# Reading a nanobody interface with PqqD

The target is PqqD, coenzyme PQQ synthesis protein D, from Actinoalloteichus.

Target sequence: MSAPETPAPSTSVALAKGVSSTPVVDGLTLLDERSGMIYHLNHTGFLALTALLDGGTEAATAALCARYATTAQDARDDVVHLLATLEARRLVIRA

Starting nanobody: DVQLVESGGGLVHPGGSLRLSCAASGRTSGIVIMGWFRQAPGKDREFVAAITWSDGSTYYADSVQGRFTISRDNDKNSVYLQMNSLKPEDTAVYYCAALVSSDIIQNLDDSKYWGRGTQVTVSS

Co-folded model of the target and the binder:
Amino acid sequence: MSAPETPAPSTSVALAKGVSSTPVVDGLTLLDERSGMIYHLNHTGFLALTALLDGGTEAATAALCARYATTAQDARDDVVHLLATLEARRLVIRA
Amino acid sequence: DVQLVESGGGLVHPGGSLRLSCAASGRTSGIVIMGWFRQAPGKDREFVAAITWSDGSTYYADSVQGRFTISRDNDKNSVYLQMNSLKPEDTAVYYCAALVSSDIIQNLDDSKYWGRGTQVTVSS
């Protein structure tokens, strides 16, 4: 009989509780209901966030490289910047 | 560059109404969100309401939900804040802000485009 014993450390990223997203024509709007702050992500940010939520930093980097004429280095730098901003504003959590 | 000019502030009795206007001029084609913040003496600036420029989606602080309405007029590059059922705690300088998309993520509170503010005073 096996039971879930030790939760593995998670490296996945999820939206924090109280953060909602609304796609708009020019990207994505995030509302932080806890503070009332409004964020806008352009189309690049929208794609990166979607991929970040699905598969982390590597998935987001790959998604940007697949969509745009960009180097892996530049795409990775954009993803790291986005994630740092999201974490600093407590818009995401490591789940 | 974007310039924002607020108008419509004033003194009203509790329960009264005011309509604030904010006209944007200059390089307005990149505006993605416009909104209103307010700051009472000795307090932090707080979010009041915002509207997305392309889709017209609206967002309100809990403290004003149901009493304030934000709207836009694309032809005049303007947003309006209709304030009904005003309370003494609504007394503040109201600032218009505009977010111009220039990065993968930005928030309206950190926008570099702000108006000078218009005073709203609710007192008997």
């Amino acid at each position: 009989m096996s039971a879930p014993e030790t939760p593995a450390p998670s490296t996945s990223v999820a939206l924090a509780k109280g953060v909602s997203s609304t796609p708009v024509v020019d990207g994505l709007t995030l509302l932080d209901e806890r503070s009332g702050m409004i964020y806008h992500l352009n189309h690049t940010g929208f794609l990166a966030l979607t991929a970040l939520l699905d598969g982390g930093t590597e998935a987001a980097t790959a998604a940007l490289c697949a969509r745009y004429a960009t180097t892996a280095q530049d795409a990775r730098d954009d993803v790291v910047h986005l994630l740092a901003t999201l974490e600093a504003r407590r818009l995401v959590i490591r789940a | 560059d974007v310039q924002l000019v607020e108008s419509g502030g004033g003194l009203v009795h509790p329960g009264g109404s005011l309509r604030l206007s904010c006209a944007a001029s200059g390089r307005t084609s990149g505006i993605v969100i416009m909104g209103w913040f307010r700051q009472a003496p000795g307090k932090d600036r707080e979010f009041v309401a915002a509207i997305t420029w392309s889709d017209g989606s609206t967002y309100y602080a809990d403290s004003v939900q149901g009493r304030f309405t934000i709207s836009r007029d694309n032809d005049k590059n303007s947003v309006y804040l209709q304030m009904n059922s005003l309370k003494p705690e609504d007394t503040a300088v109201y600032y218009c802000a505009a977010l111009v998309s220039s990065d993968i993520i930005q928030n309206l509170d950190d926008s570099k485009y702000w108006g000078r503010g218009t005073q709203v005073t609710v007192s008997s």

The site combines a strand running through target I38 and H40, a loop around V24, and helices bearing T44 and L82. Numbering is sequential along each chain, not by an antibody scheme.

All structures and outcomes here are computed predictions, with no experimental test. Every swap is in the binder, and each variant is compared with the reference, the best design so far.

## CDR3 and its surroundings

Q: Binder S101, in CDR3, grazes target H40 and N42. Is the S101K variant predicted to bind more strongly than the reference?

A: No, much more weakly. No reliable pose emerges, perhaps because lysine needs more room than serine.

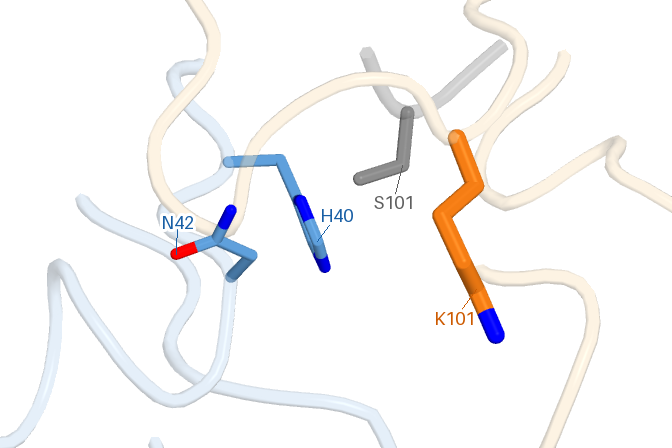
S101K laid onto the earlier design's pose near target H40 and N42, with the old side chain gray, the new one orange and target residues blue. Dashes in these pictures mark polar contacts in a single prediction; the description keeps to bonds found in a majority of the models.

Q: Binder S57, in CDR2, has no steady contact, while I104, in CDR3, packs against target T44, G45 and L82 and hydrogen-bonds to N42, backbone to backbone. Is S57F/I104V expected to bind less well than the reference?

A: No, far better binding is predicted, and this becomes the reference. F57 lies against target T22 and V24, while V104 keeps isoleucine's contacts. The ring plausibly buries more nonpolar surface, but neither swap can be credited alone.

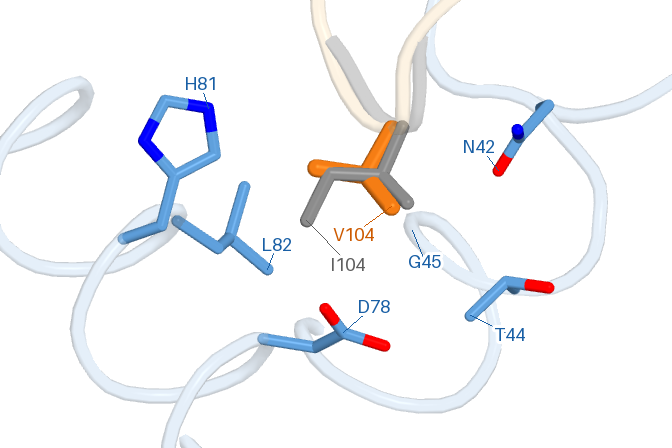
I104V beside target N42, T44, G45 and L82.

Q: Binder S102 makes no lasting target contact. What is the predicted effect of S102G on binding?

A: Neutral, so the reference stays. G102 brushes target N42, and binder D110 loses its salt bridge to target R89, suggesting that this bridge contributes little.

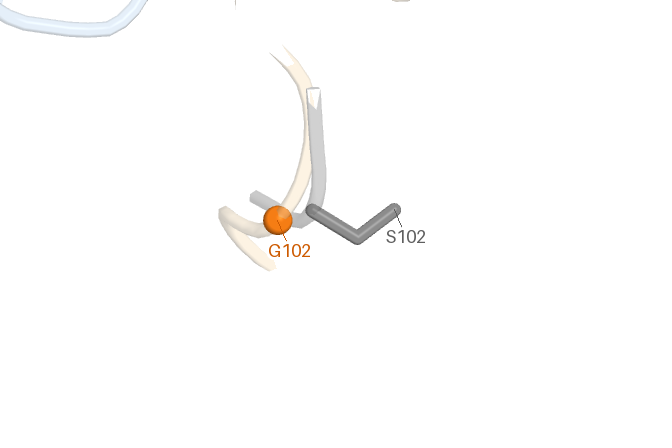
S102G, with no target residue close enough to draw.

Q: Binder S101 still lightly touches target H40 and N42. Is the current reference improved by S101K?

A: It appears not; predicted binding worsens greatly. K101 finds no steady partner, V104 leaves target T44 and G45, and D110's bridge breaks. The long, charged side chain may disturb CDR3.

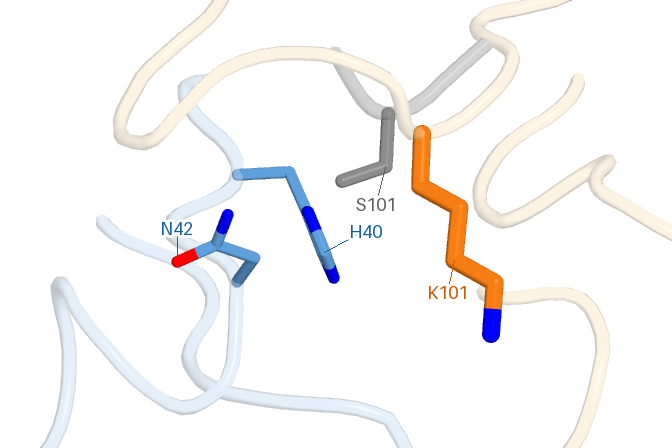
S101K near target H40 and N42.

## CDR2 and the target's V24 loop

Q: Binder T52 rests on target V24, and Y59 on T29, L31 and I38. Is T52S/Y59D predicted to be a stronger binder?

A: No, far weaker, with no dependable pose. Replacing a ring with a charge on this largely nonpolar patch is a plausible cause, though T52S also removes a methyl group.

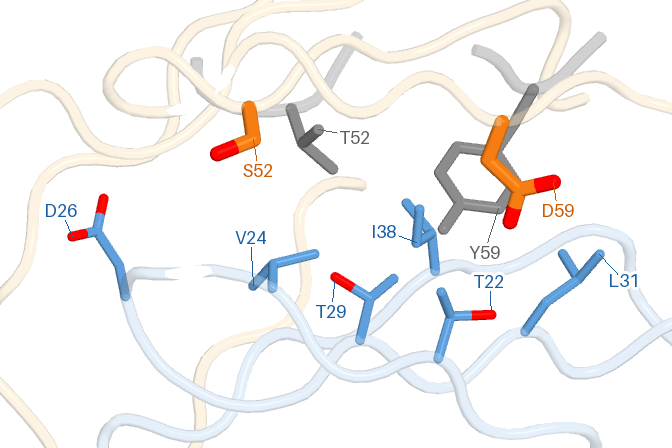
T52S/Y59D with target V24, T29, L31 and I38.

Q: Binder D55 contacts target V24 and V25 and hydrogen-bonds to V25's backbone. Is D55E expected to bind less well?

A: Yes, weaker binding is predicted. E55 keeps these contacts, while V104 trades target G45 for N42. The contacts offer no clear explanation; a longer, more flexible side chain may cost more to hold still.

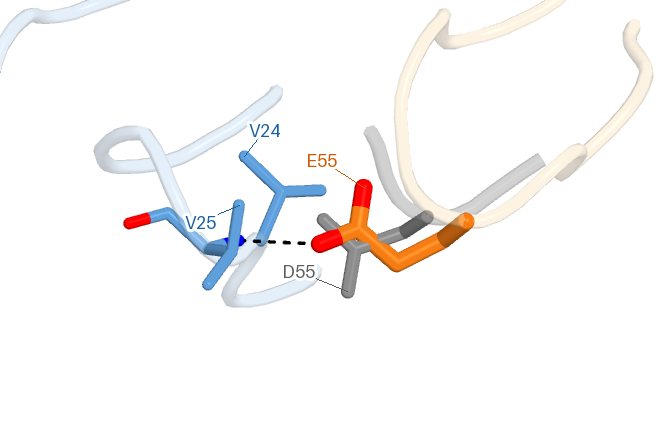
D55E beside target V24 and V25.

## Along the target's strand and helices

Q: Binder I105 sits among target Y39, L41, L82, T85 and L86, and Q106 pairs its backbone with H40's. What is the computed effect of I105Y/Q106F?

A: Negative, and strongly so. Y105 hydrogen-bonds to target R89 but loses L41 and L82; F106 keeps the backbone bond, and V104 loses G45. Poorer pocket filling could contribute, but either swap may be responsible.

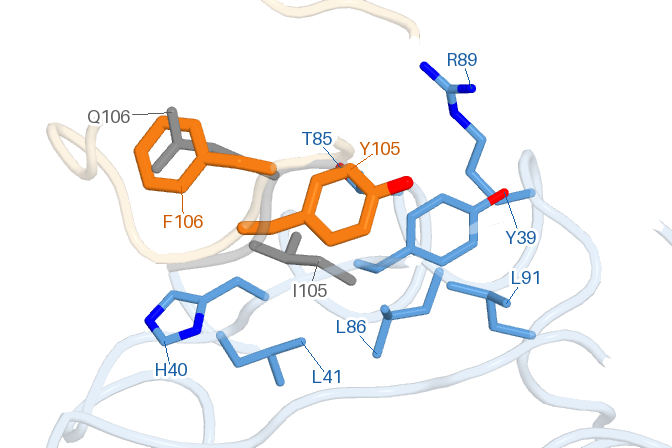
I105Y/Q106F with target Y39, H40, L41 and R89.

Q: Binder I105 fills that mostly hydrophobic pocket between target strand and helix. Is the design improved by I105L?

A: It appears not; predicted binding is about the same, and the reference stays. L105 touches the same residues, so the pocket seems to accept either aliphatic shape.

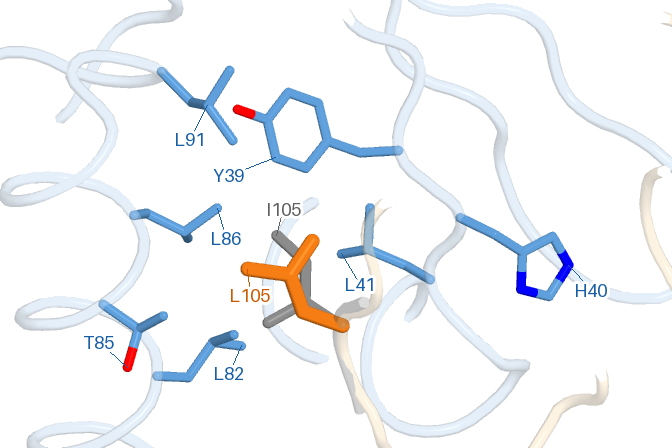
I105L among target Y39, L41, L82, T85 and L86.

Q: Binder L108 shares a backbone hydrogen bond with target I38. Is L108Y predicted to bind more strongly?

A: No, more weakly. Y108 loses the bond and only skims I38. Binder L99, V104 and N107 gain target H40, N42 and M37 respectively, while V104 loses G45. The ring may pry the paired backbones apart.

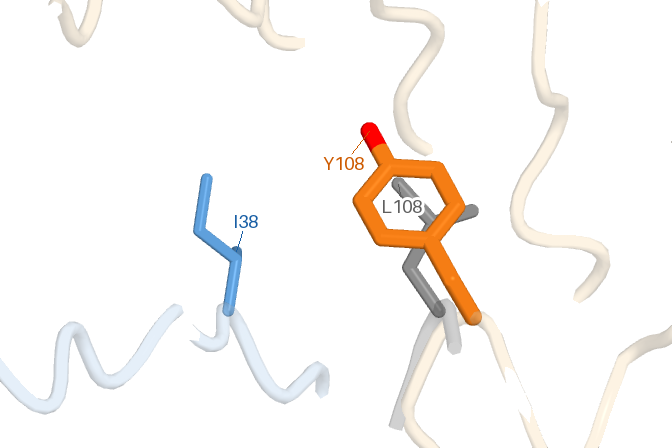
L108Y beside target I38.

Q: Binder V32, in CDR1, packs against target D26 and H40, and I105 occupies the pocket by L82. Is V32M/I105F expected to bind less well?

A: Yes, much weaker binding is predicted. M32 keeps both partners, F105 exchanges target L82 for R89 and L91, and V104 loses G45. The ring may fit the pocket poorly, though methionine could share the blame.

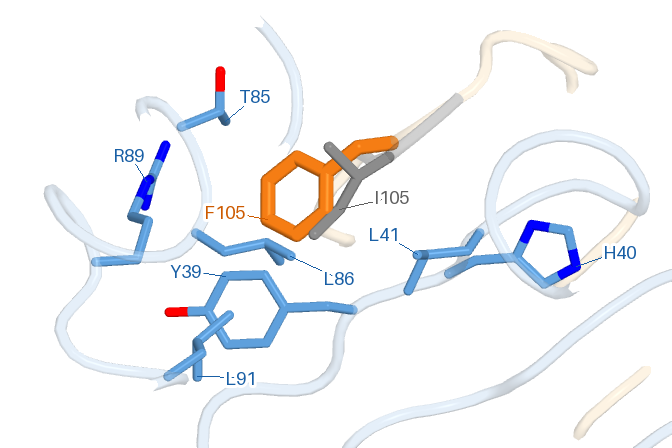
I105F among target Y39, L41, T85, L86, R89 and L91.

Q: Binder Y59 covers target T29, L31 and I38, while I105 fills the L41 and L82 pocket. What is the predicted effect of Y59L/I105T?

A: Sharply negative, and the model settles on no pose. Both side chains shrink and one turns polar, probably weakening hydrophobic packing, but their shares are unknown.

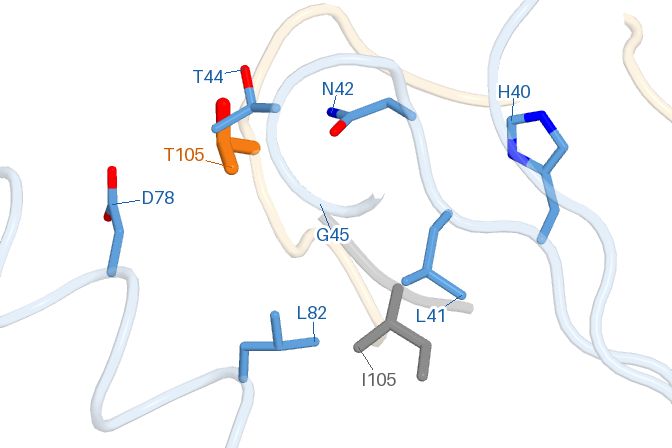
I105T laid onto the earlier design's pose, near target H40, L41, N42 and L82.

Q: Binder Q106 bonds to target H40 through their backbones. Is the reference improved by Q106F alone?

A: It appears not; predicted binding falls steeply. The bond survives and V104 loses target T44, which hardly explains so large a drop. This swap could suffice to explain the I105Y/Q106F result, leaving tyrosine's own effect unresolved.

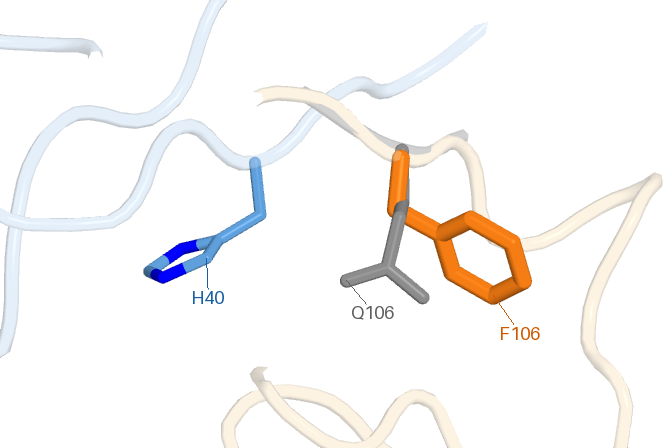
Q106F beside target H40.

Q: Binder V104 contacts target T44, G45 and L82 and bonds to N42's backbone. Is V104Q predicted to be a stronger binder?

A: No, weaker. Q104 loses T44 and keeps the rest. A flexible, polar side chain probably suits this spot less than a branched, nonpolar one.

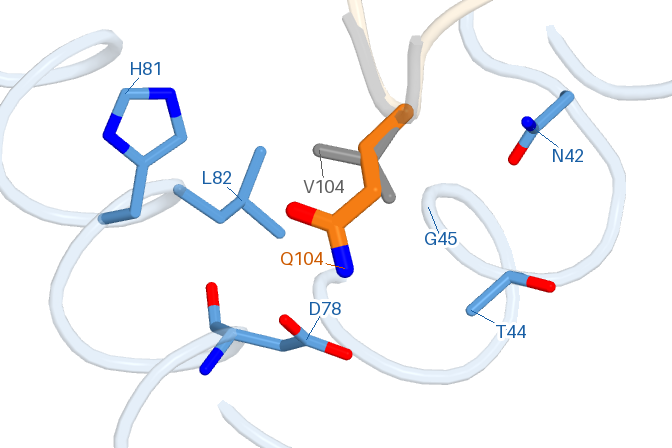
V104Q near target N42, T44, G45 and L82.

## Around target V25, D26 and H40

Q: Binder D55 lies against target V24 and V25, hydrogen-bonding to the latter's backbone. Is D55A expected to bind less well?

A: Yes, far weaker binding is predicted, and no trustworthy pose is found. Alanine's side chain cannot make that bond. Together with D55E, this suggests that both the carboxylate and its reach matter.

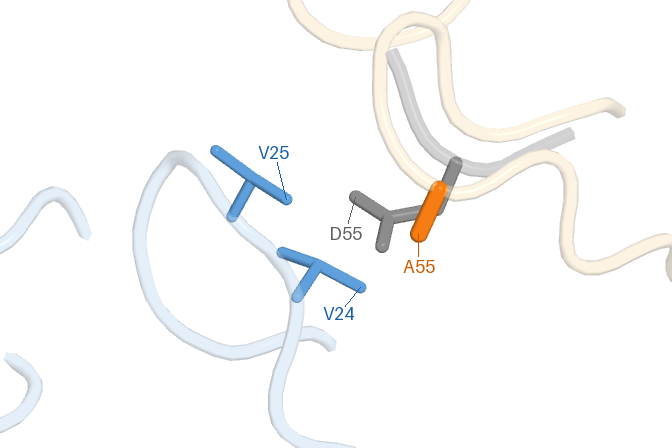
D55A beside target V24 and V25.

Q: Binder V32 meets target D26 and H40, and F57 covers T22 and V24. What is the computed effect of V32A/F57N?

A: Negative, by a wide margin. A32 loses D26, N57 scarcely reaches its partners, and V104 loses T44. Reduced nonpolar contact is the likely reason, though the swaps cannot be separated.

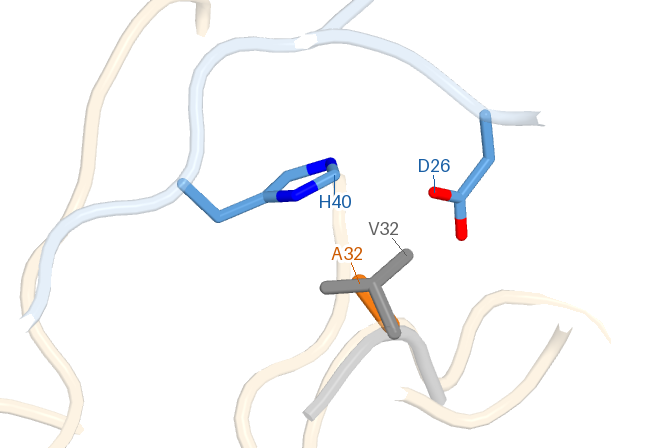
V32A near target D26 and H40.

Q: Binder V32 packs beside target H40 and the acidic D26. Is the design improved by V32K?

A: It appears not; predicted binding is far worse. K32 forms a salt bridge with D26 and still touches H40, while V104 loses T44. Valine's compact fit seems to matter more than complementary charge.

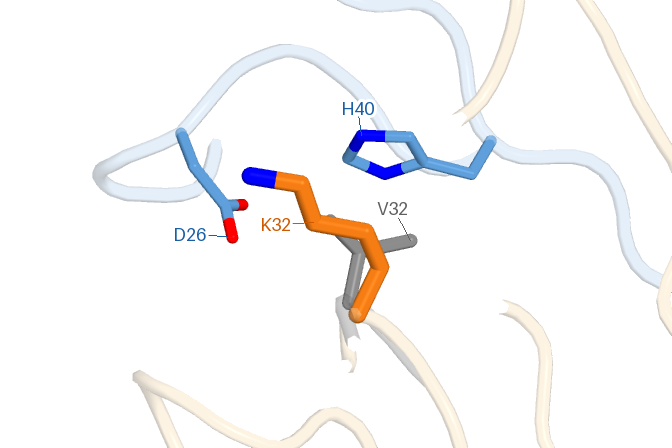
V32K with target D26 and H40.

Q: Binder V32 touches target D26 and H40, while V104 bonds to N42 and packs against T44, G45 and L82. Is V32D/V104Y predicted to bind more strongly?

A: No, much more weakly. Y104 keeps valine's contacts and adds a hydrogen bond to target D78, but D32 puts a negative charge beside D26. Repulsion is a plausible cause, although tyrosine's bulk may also count.

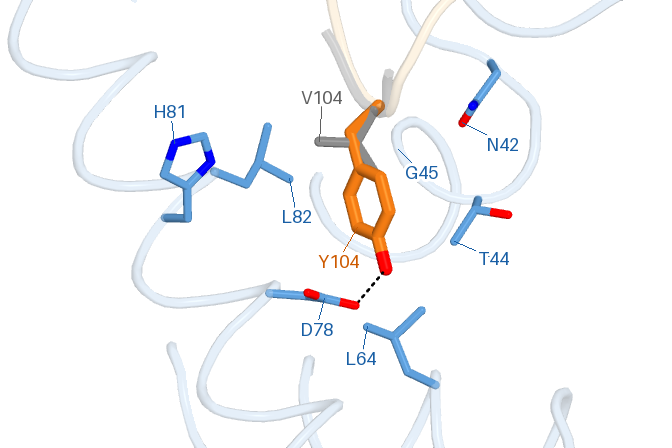
V104Y among target N42, T44, G45, D78 and L82.

## The base of CDR1 and the CDR3 backbone

Q: Binder M34, in CDR1, has no steady target contact. Is M34V expected to bind less well?

A: No, better binding is predicted, and this becomes the reference. V34 also stays clear of the target, but L108 now packs against target I38 and V104 trades G45 for N42. The effect is presumably indirect, perhaps through how CDR3 settles.

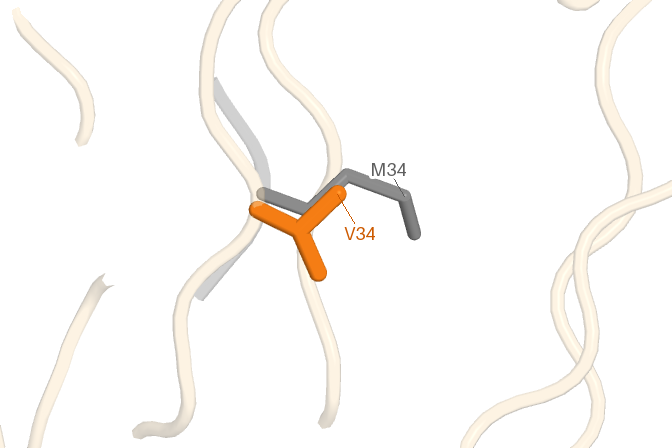
M34V, with no target residue near enough to draw.

Q: Binder D103 makes a backbone hydrogen bond to target N42. What is the predicted effect of D103E?

A: Neutral, so the reference stays. The bond persists, as expected when the backbone supplies it. Binder T52 gains target V24, and V104 trades packing against N42 and T44 for L82.

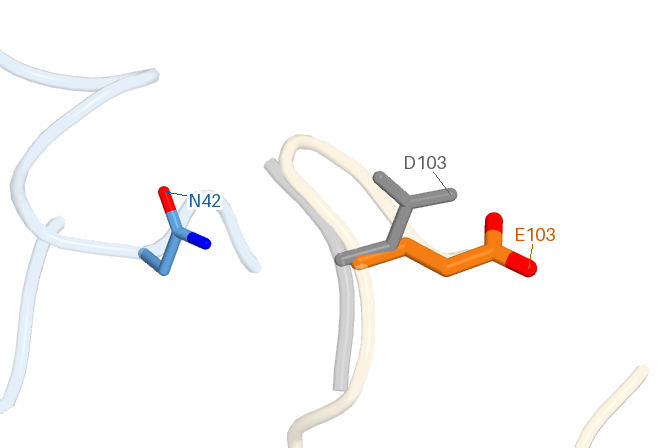
D103E beside target N42.

## What this target wants

The best design carries M34V/S57F/I104V. It has a confidently modelled interface and is predicted to bind far better than the start.

Final sequence: DVQLVESGGGLVHPGGSLRLSCAASGRTSGIVIVGWFRQAPGKDREFVAAITWSDGFTYYADSVQGRFTISRDNDKNSVYLQMNSLKPEDTAVYYCAALVSSDVIQNLDDSKYWGRGTQVTVSS

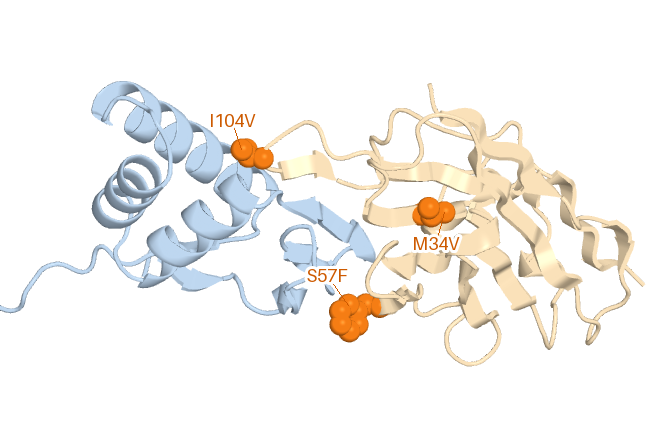
The final complex, with the target pale blue, the binder pale orange and side chains changed from the start as orange spheres.

The predictions favor a CDR3 whose backbone at 104, 106 and 108 pairs with target N42, H40 and I38. Along it, they favor a branched, nonpolar residue at 104, isoleucine or leucine in the pocket at 105, glutamine at 106 and leucine at 108. Serine suits 101, while 102 and 103 tolerate the modest swaps tried.

Elsewhere on the binder, they favor valine at 32 against target D26 and H40, valine at 34, and aspartate at 55 for target V25's backbone. Aromatic F57 and Y59 cover largely nonpolar patches, although neither was swapped alone.

The predictions disfavor lysine at 32 or 101, phenylalanine at 106, tyrosine at 108, glutamine at 104, and lengthening or trimming D55. A new salt bridge or hydrogen bond does not by itself mean better predicted binding; side-chain fit appears to count for more.